The target is the FAD assembly factor SdhE from Suttonella. Its site combines hydrophobic helical surfaces with a loop rich in charged residues, and the binder is an antibody Fv. All structures and outcomes here are predictions, with no measured affinities behind them.

Target sequence: MNPRLKWLCRRGMKELDLLMESYLQQDYPQASKARQVAFEKLLGYQDPLILDLLFGRERDADAEVQALIDILHDYQVAKAGE

Starting design: VH: EVQLVQSGGDLVQPGGSLRLSCAVSGFTGSPPLMTWVRQAPGRGLEWVSLIFLFNIIFYADSVKGRFTISRDNSKNTLYLQMNSLRVEDTAVYYCARAQRTPKGRWVPAYWGQGTLVTVSS VL: DIQMTQSPSALSASVGDRVTITCQASQDIRDLLNWYQQKPGKAPKLLIYDADSLETGVPSRFSGGGSGTDFTFTISSLQPEDIATYYCHQTRSTPETFGQGTKVELK

The predicted pose of the binder on its target:
């Protein structure tokens, strides 16, 4: 796991930390380069914007970031033990 | 068919505690966003709390520090732990499950039947 | 916090009448506005989401419109089963506030 990316997953809101670290550990290593770039871009956003994107209150103009938001919803399903 | 079945309502004295439950069935996957909404007798709807993705949680100011929302995804059950109850907490409490709209928004769409909580001496 | 103000608080109308309810937000909520119907002793029922989108299974006589701060809800031809209290609801930010409600009664 890239130590810089692990540090960037620490947001000051532990629920977002868990979400971002889970993606970084489980999907990021096998993700396409475009998806990896989108995740790093998302990590650069401030928490209120990330929350608005997750709640669907905002949409990102970058289609790869928006597709990643949709993937993060699927993490809830997998983690819940459906 | 999606169903939300509520339980745990009672008559309690001020300062008391009560836990409400909301059992969810009839959908695939864990419910990403669930909410509690209450309605005092003869009054309108008042938002209480929500829980979203990996336990992202918000509360109304009137209940912060006294109420705790939680869920057990293995049982598809939402809880509201209510402590330090006050007379003004008297209401019918509804749980709701949101659905994601085509625009990507989460909107409460499936509601429990409501459970009455009465706080009086 | 975003305040939601409905008008009127109550109205009486006859079967077949056009009914219009308005909802005003204290700040811009774009189209993040829902409408609910509640009958006595029952849970709220979602009718309209995203200001103007009709929920599945809801009769087409119900409609919504507006954006920003000013919203309308319309019943094109009132039916006896539409007697209820109607609430607007914003999801722009927490707390996700409701309007105070509009009670619709049969004349």
């Amino acid at each position: 796991m890239n130590p810089r990316l692990k540090w960037l997953c620490r947001r000051g809101m532990k629920e977002l930390d868990l979400l971002m670290e889970s993606y970084l550990q489980q999907d990021y290593p096998q993700a396409s380069k475009a998806r990896q770039v989108a995740f790093e871009k998302l990590l650069g956003y401030q928490d209120p914007l990330i929350l608005d994107l997750l709640f669907g209150r905002e949409r990102d103009a970058d289609a790869e970031v928006q597709a990643l938001i949709d993937i993060l919803h699927d993490y809830q399903v997998a983690k819940a033990g459906e | 068919e999606v169903q939300l079945v509520q339980s745990g309502g009672d008559l309690v004295q001020p300062g008391g505690s009560l836990r409400l439950s909301c059992a969810v069935s009839g959908f695939t996957g864990s419910p990403p966003l669930m909410t509690w909404v209450r309605q005092a007798p003869g009054r309108g709807l008042e938002w209480v709390s929500l829980i979203f993705l990996f336990n992202i949680i918000f509360y109304a100011d009137s209940v912060k520090g006294r109420f705790t929302i939680s869920r057990d995804n293995s049982k598809n059950t939402l809880y509201l732990q209510m402590n330090s109850l006050r007379v003004e907490d008297t209401a019918v409490y509804y749980c709701a499950r949101a659905q994601r709209t085509p625009k990507g928004r989460w909107v409460p769409a499936y509601w429990g039947q409501g459970t009455l909580v009465t706080v009086s001496s | 916090d975003i305040q939601m103000t409905q008008s009127p608080s109550a109205l009486s109308a006859s079967v077949g009448d056009r009914v219009t309810i308005t909802c005003q937000a204290s700040q811009d909520i774009r189209d993040l506005l829902n409408w609910y119907q509640q009958k006595p002793g029952k849970a709220p029922k979602l009718l309209i989401y995203d200001a103007d989108s009709l929920e599945t299974g809801v009769p087409s006589r119900f409609s919504g419109g507006g954006s920003g701060t000013d919203f309308t809800f319309t019943i094109s031809s009132l039916q006896p089963e539409d007697i209820a209290t109607y609430y607007c609801h914003q999801t722009r930010s927490t707390p996700e506030t409701f309007g105070q409600g509009t009670k619709v009664e049969l004349k």

Binder residues are marked HC (heavy chain) or LC (light chain) and numbered sequentially along each chain; unmarked residues belong to the target. At the start, HC Leu33, HC Leu50, HC Phe52, HC Phe58 and HC Trp106 surround target Phe55, while the LC meets the loop at Arg57 and Glu58. Each trial is made from, and compared with, the template, meaning the best design so far.

Trial 1 makes the swaps HC Pro32Lys in CDR-H1 and HC Phe58Tyr in CDR-H2, and the modelled interface improves. The proline only grazes Gln76, whereas the lysine forms a salt bridge with Asp74. The tyrosine keeps a ring against Phe55, and HC Phe54 trades Lys79 for Leu54 and Val77. The new charge pair may help, though neither swap is tested alone. Both enter the template.

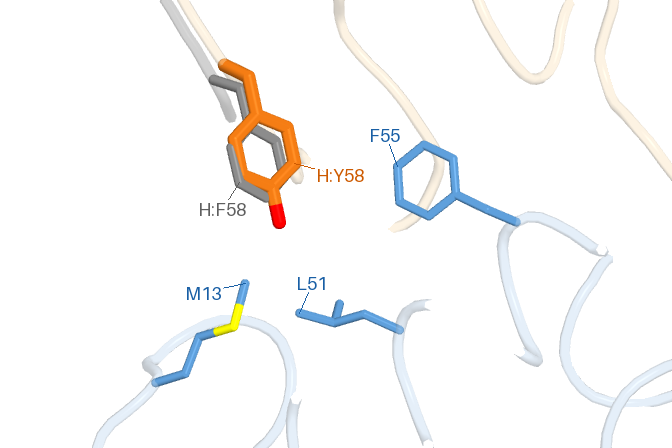
HC Phe58Tyr, with the old side chain gray, the new one orange, and target Met13, Leu51 and Phe55 blue. Here and below, any dashes link polar atoms that lie close in one sampled model; only those that persist from model to model count as bonds in the text.

Trial 2 pairs HC Lys32Pro with LC Glu96Trp in CDR-L3. The modelled interface deteriorates sharply, and the antibody can no longer be placed reliably. Proline cannot keep the Asp74 salt bridge, and a bulky ring replaces an acid lying near Arg57. The starting design tolerates this proline, which casts some suspicion on the tryptophan.

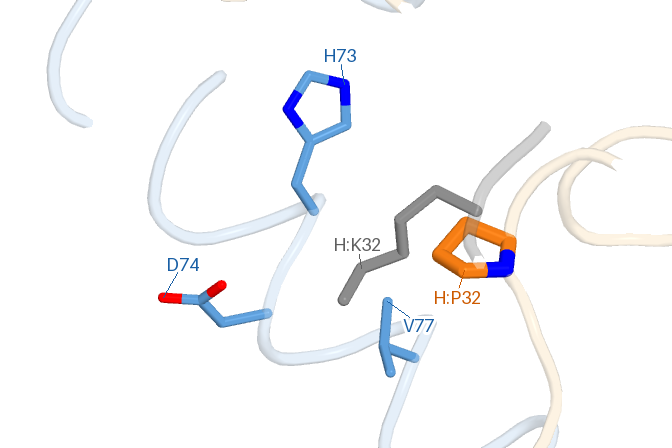
HC Lys32Pro beside target His73, Asp74 and Val77.

With HC Phe54Lys in CDR-H2 and HC Arg105Ile in CDR-H3, trial 3 brings a large deterioration of the modelled interface. The phenylalanine lies against Leu19, Leu54 and Val77, while the lysine rests on Gln76. The isoleucine still meets Gly56, but its side chain cannot hydrogen-bond to that backbone as arginine does. Losing hydrophobic cover and a polar anchor could both contribute.

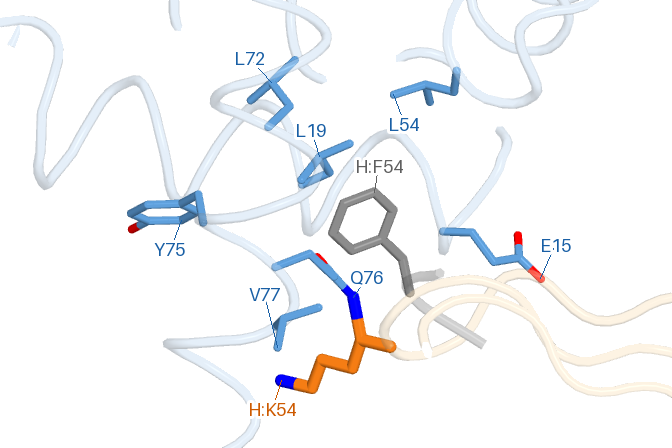
HC Phe54Lys among target Leu19, Leu54, Gln76 and Val77.

Trial 4 introduces HC Leu53Ile in CDR-H2 and LC Arg30Lys in CDR-L1, and the modelled interface improves. The isoleucine stays on His73, and the lysine keeps both the Glu58 salt bridge and the hydrogen bond to the Arg57 backbone. Nearby, HC Phe52 gains His73 and HC Phe54 exchanges Leu54 for Leu18, suggesting a subtly better seating of CDR-H2. Both swaps are carried forward.

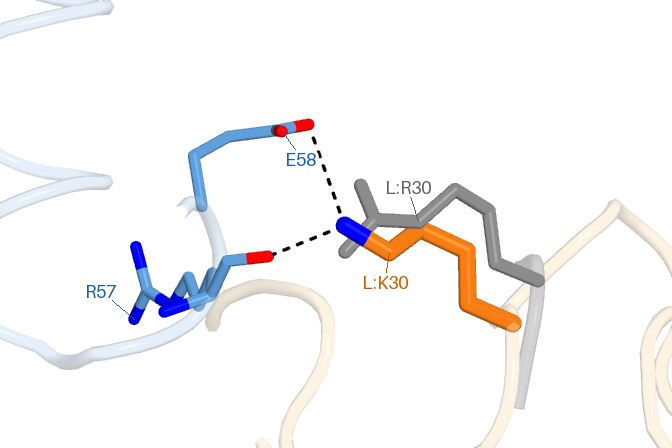
LC Arg30Lys with target Arg57 and Glu58.

In trial 5, HC Ser30Leu in CDR-H1 accompanies HC Ile56Glu in CDR-H2. The modelled interface deteriorates badly. Neither residue at HC 30 holds a lasting contact. The isoleucine, however, sits against Met13, Glu15 and Phe55, whereas glutamate only skims Met13 and Leu51. A carboxylate probably suits this greasy patch poorly, especially beside the acidic Glu15.

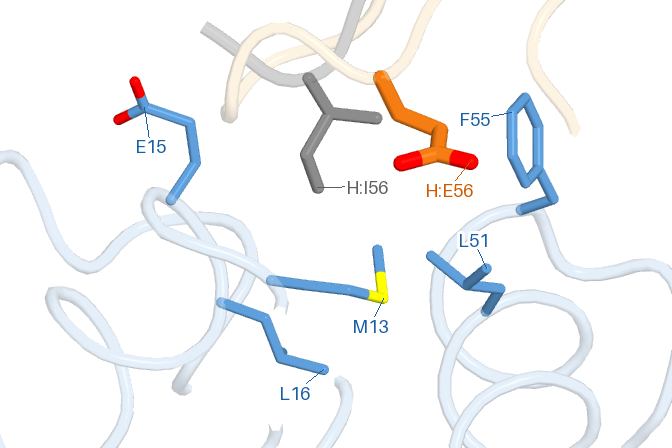
HC Ile56Glu near target Met13, Glu15, Leu51 and Phe55.

Trial 6 combines HC Arg105His with LC Thr94Ile in CDR-L3, and the modelled interface deteriorates. The shorter histidine loses the hydrogen bond to the Gly56 backbone. LC 94 remains at the fringe of Arg57, but LC Thr91 and LC Arg92 lose their backbone hydrogen bonds to that residue, and LC Arg92 its salt bridge with Asp52. Either swap might loosen this polar network.

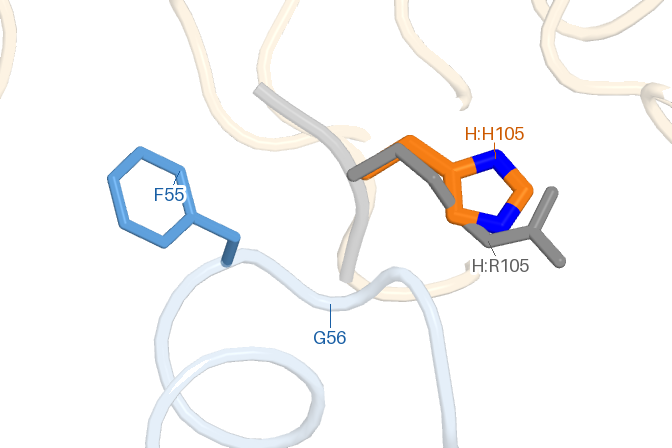
HC Arg105His next to target Phe55 and Gly56.

Trial 7 tests HC Ile53Leu with HC Gly104Pro in CDR-H3; the modelled interface deteriorates markedly. Leucine still meets His73, though HC Phe52 no longer does. The proline brushes Gly56, Arg59 and Asp70, and HC Lys103 gains a backbone hydrogen bond to Arg59. These contacts hardly explain so large a decline. Proline may restrict a loop that needs glycine's flexibility.

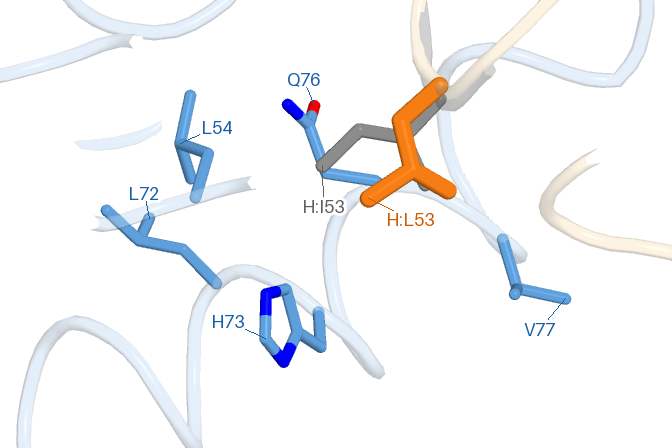
HC Ile53Leu with target Leu54, His73 and Gln76.

The swaps in trial 8 are HC Leu50Trp in CDR-H2 and LC Ser93Asp in CDR-L3, and the modelled interface deteriorates steeply. Tryptophan takes over the leucine's contact with Phe55, but HC Leu33 loses its own, so the larger ring may crowd the pocket. The aspartate, like the serine, only grazes Arg57 and gains no salt bridge in return for its charge.

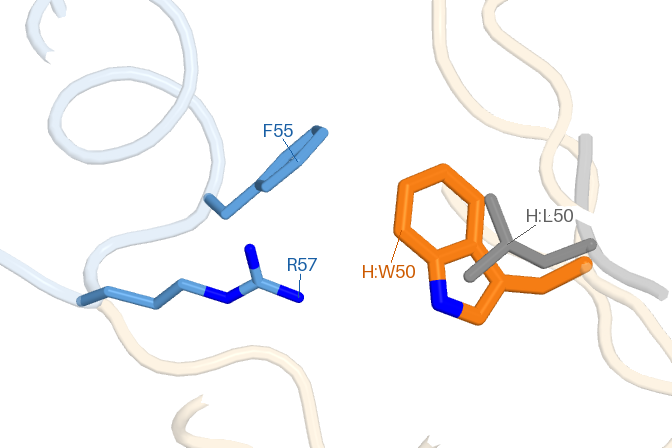
HC Leu50Trp beside target Phe55 and Arg57.

Trial 9 puts HC Arg100His and HC Trp106Pro into CDR-H3. The modelled interface deteriorates severely, and the pose shifts. Histidine rests on His73 and gives up the arginine's salt bridge with Asp70. Proline keeps Phe55 but loses His73, as do HC Phe52 and HC Ile53. The missing charge and a constrained backbone are both plausible causes.

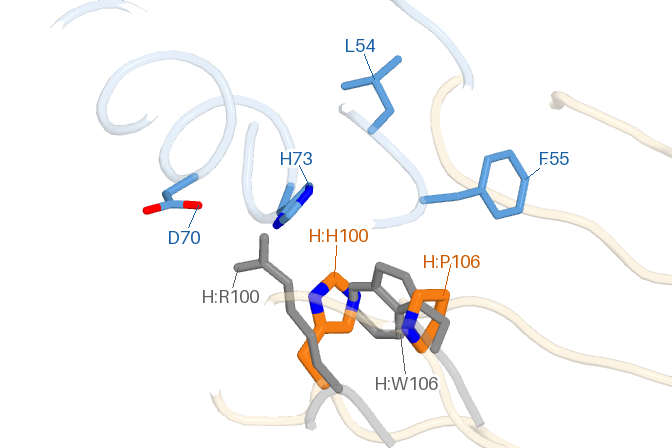
HC Arg100His and HC Trp106Pro with target Leu54, Phe55, Asp70 and His73.

Trial 10, with HC Ser30Arg and HC Trp106Phe, leaves the modelled interface essentially unchanged. Arginine reaches from an idle position to hydrogen-bond with Gln76. Phenylalanine covers Phe55 and His73 as tryptophan does, while HC Phe52 slips off His73. A smaller ring seems tolerable, although gains and losses could be cancelling. Neither swap is kept.

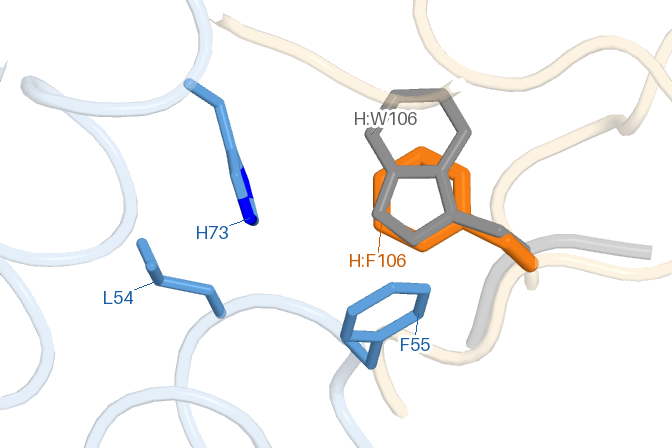
HC Trp106Phe near target Leu54, Phe55 and His73.

In trial 11, CDR-H2 receives HC Leu50Ile and HC Ile56Phe, and the modelled interface deteriorates greatly. Isoleucine at HC 50 loses hold of Phe55, perhaps because it branches closer to the backbone. The phenylalanine adds Leu16 and Leu51 to its position's contacts, yet HC Phe52 leaves His73 and HC Arg105 sits less closely on Gly56. Wider contact at one position does not ensure a better overall fit.

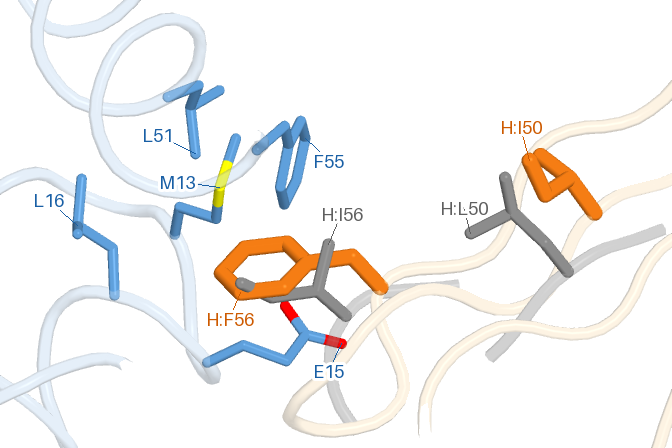
HC Ile56Phe and HC Leu50Ile with target Met13, Glu15, Leu16, Leu51 and Phe55.

Trial 12 makes HC Ile53Val and HC Tyr58Glu. The modelled interface deteriorates. Valine, one carbon smaller, scarcely reaches His73, and glutamate gives up the ring's contact with Phe55. HC Phe54 also loses Leu18, and LC Thr91 its hydrogen bond to Arg57. Thinner nonpolar packing is a likely explanation.

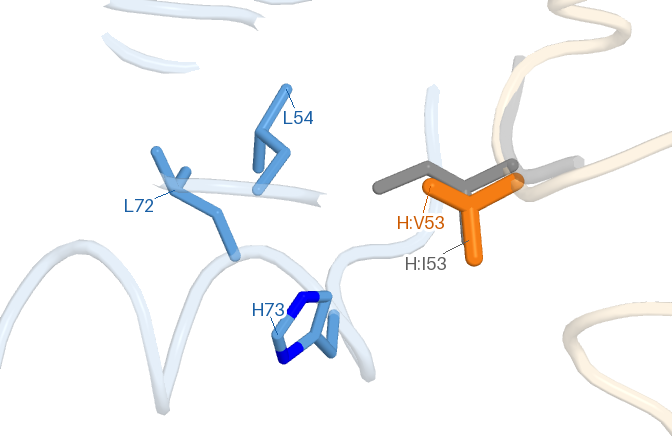
HC Ile53Val beside target Leu54, Leu72 and His73.

Trial 13 pairs HC Asn55Asp in CDR-H2 with HC Trp106Ser, and the modelled interface improves. HC 55 stays at the edge of Glu15, and serine retains only a trace of the tryptophan's contact with Phe55 and His73. Meanwhile HC Ile53 gains Leu54 and HC Arg100 gains His73, although HC Lys32 loses its Asp74 salt bridge. Removing bulk may let the neighbours settle closer, but the aspartate's share is unknown. Both swaps join the template.

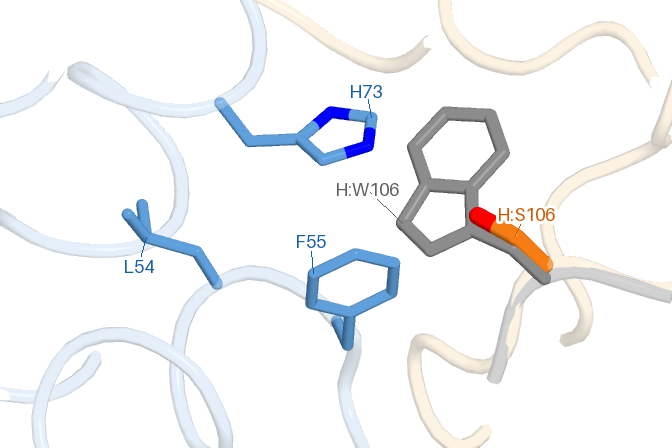
HC Trp106Ser with target Leu54, Phe55 and His73.

With HC Pro31Ala in CDR-H1 and HC Pro102Asp in CDR-H3, the modelled interface holds about level in trial 14. Neither position engages the target consistently before or after, which probably explains the indifference. The template stays as it is.

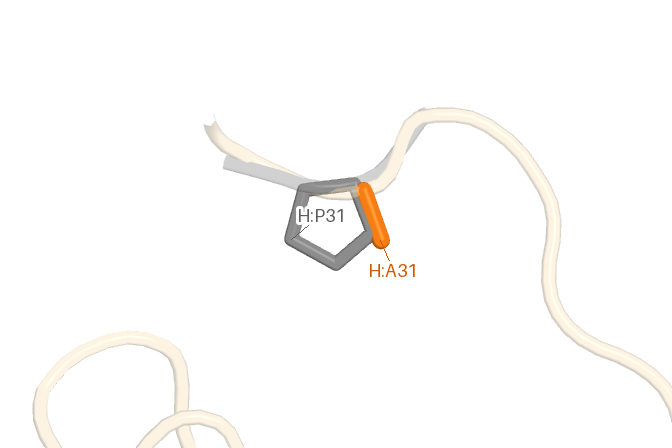
HC Pro31Ala, with no target residue near enough to draw.

Trial 15 introduces HC Lys32Tyr and HC Ile56Leu; the modelled interface deteriorates sharply. Tyrosine lies against His73 as lysine does, but removes a positive charge near the acidic Asp74. Leucine keeps Met13 and Glu15 while trading Phe55 for Leu51. Side-chain shape may therefore matter at HC 56, though the two effects cannot be separated.

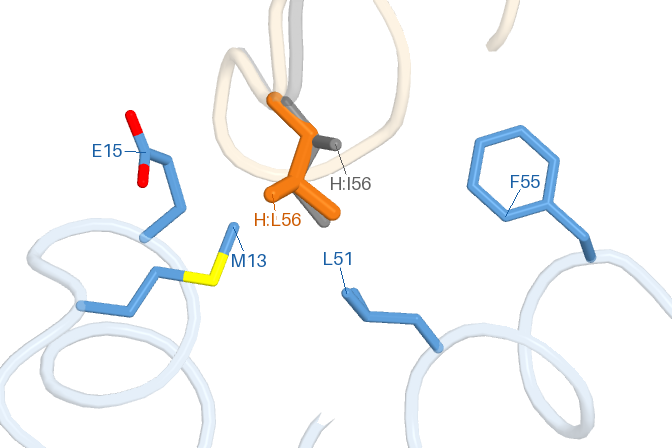
HC Ile56Leu among target Met13, Glu15, Leu51 and Phe55.

In trial 16, HC Phe52Asp and HC Phe54Trp alter CDR-H2, and the modelled interface deteriorates so far that no dependable pose emerges. In the template, HC Phe52 spans Leu54, Phe55 and His73, and HC Phe54 fits against Leu18, Leu19 and Tyr75. Aspartate would put a charge in the hydrophobic centre and tryptophan might be too large, but there are no new contacts to check either idea against.

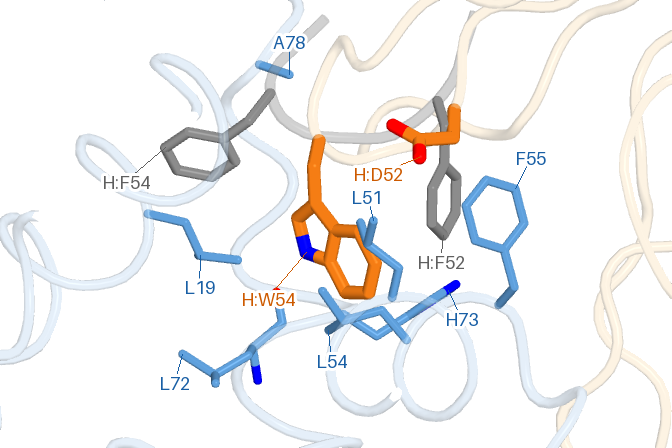
HC Phe54Trp and HC Phe52Asp, laid onto the template's pose, with target Leu19, Leu54, Phe55 and His73.

Trial 17 combines LC Leu32Tyr in CDR-L1 with LC Ser93Asn. The modelled interface deteriorates strongly. Tyrosine keeps the leucine's contact with Arg57 and adds hydrogen bonds to the Gly56 and Arg57 backbone, while HC Arg105 and LC Lys30 lose theirs to the same stretch. It may simply displace better-placed partners. The asparagine remains marginal to Arg57.

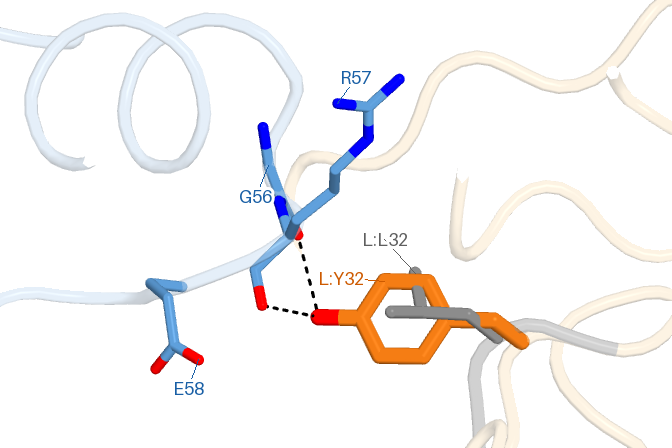
LC Leu32Tyr beside target Gly56, Arg57 and Glu58.

The best design overall is the template from trial 13, carrying HC Pro32Lys, HC Leu53Ile, HC Asn55Asp, HC Phe58Tyr, HC Trp106Ser and LC Arg30Lys. Its modelled interface is confidently predicted and greatly improved over the start.

Final design: VH: EVQLVQSGGDLVQPGGSLRLSCAVSGFTGSPKLMTWVRQAPGRGLEWVSLIFIFDIIYYADSVKGRFTISRDNSKNTLYLQMNSLRVEDTAVYYCARAQRTPKGRSVPAYWGQGTLVTVSS VL: DIQMTQSPSALSASVGDRVTITCQASQDIKDLLNWYQQKPGKAPKLLIYDADSLETGVPSRFSGGGSGTDFTFTISSLQPEDIATYYCHQTRSTPETFGQGTKVELK

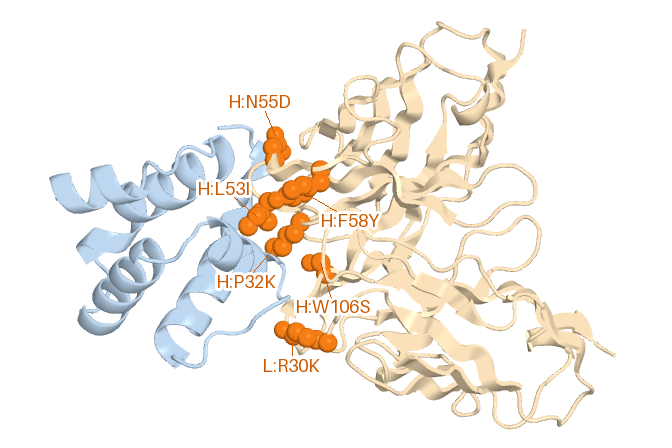
The whole final complex, with the target pale blue, the binder pale orange, and side chains that differ from the start as orange spheres.

For this target, the predictions favor a closely fitted hydrophobic cradle around Phe55: leucines at HC 33 and HC 50, aromatic rings at HC 52 and HC 58, and isoleucine at HC 56. Isoleucine at HC 53 extends it over Leu54 and His73, and phenylalanine at HC 54 covers Leu18, Leu19 and Tyr75. HC 106 needs no large ring, since serine serves in the best design.

Around that core, they favor long basic side chains: HC Arg100 for Asp70, HC Arg105 for the Gly56 backbone, LC Lys30 for Glu58 and LC Arg92 for Asp52. HC Lys32 lies against His73, and its salt bridge appears dispensable. Arg57 is held by LC Leu32 and the backbone of CDR-L3.

Because the swaps come in pairs, warnings about single positions remain inferences. The predictions disfavor charges at the hydrophobic positions of CDR-H2, added bulk or altered branching at HC 50 and HC 56, proline at HC 104 or HC 106, and new hydrogen bonds that displace existing ones along the target's loop.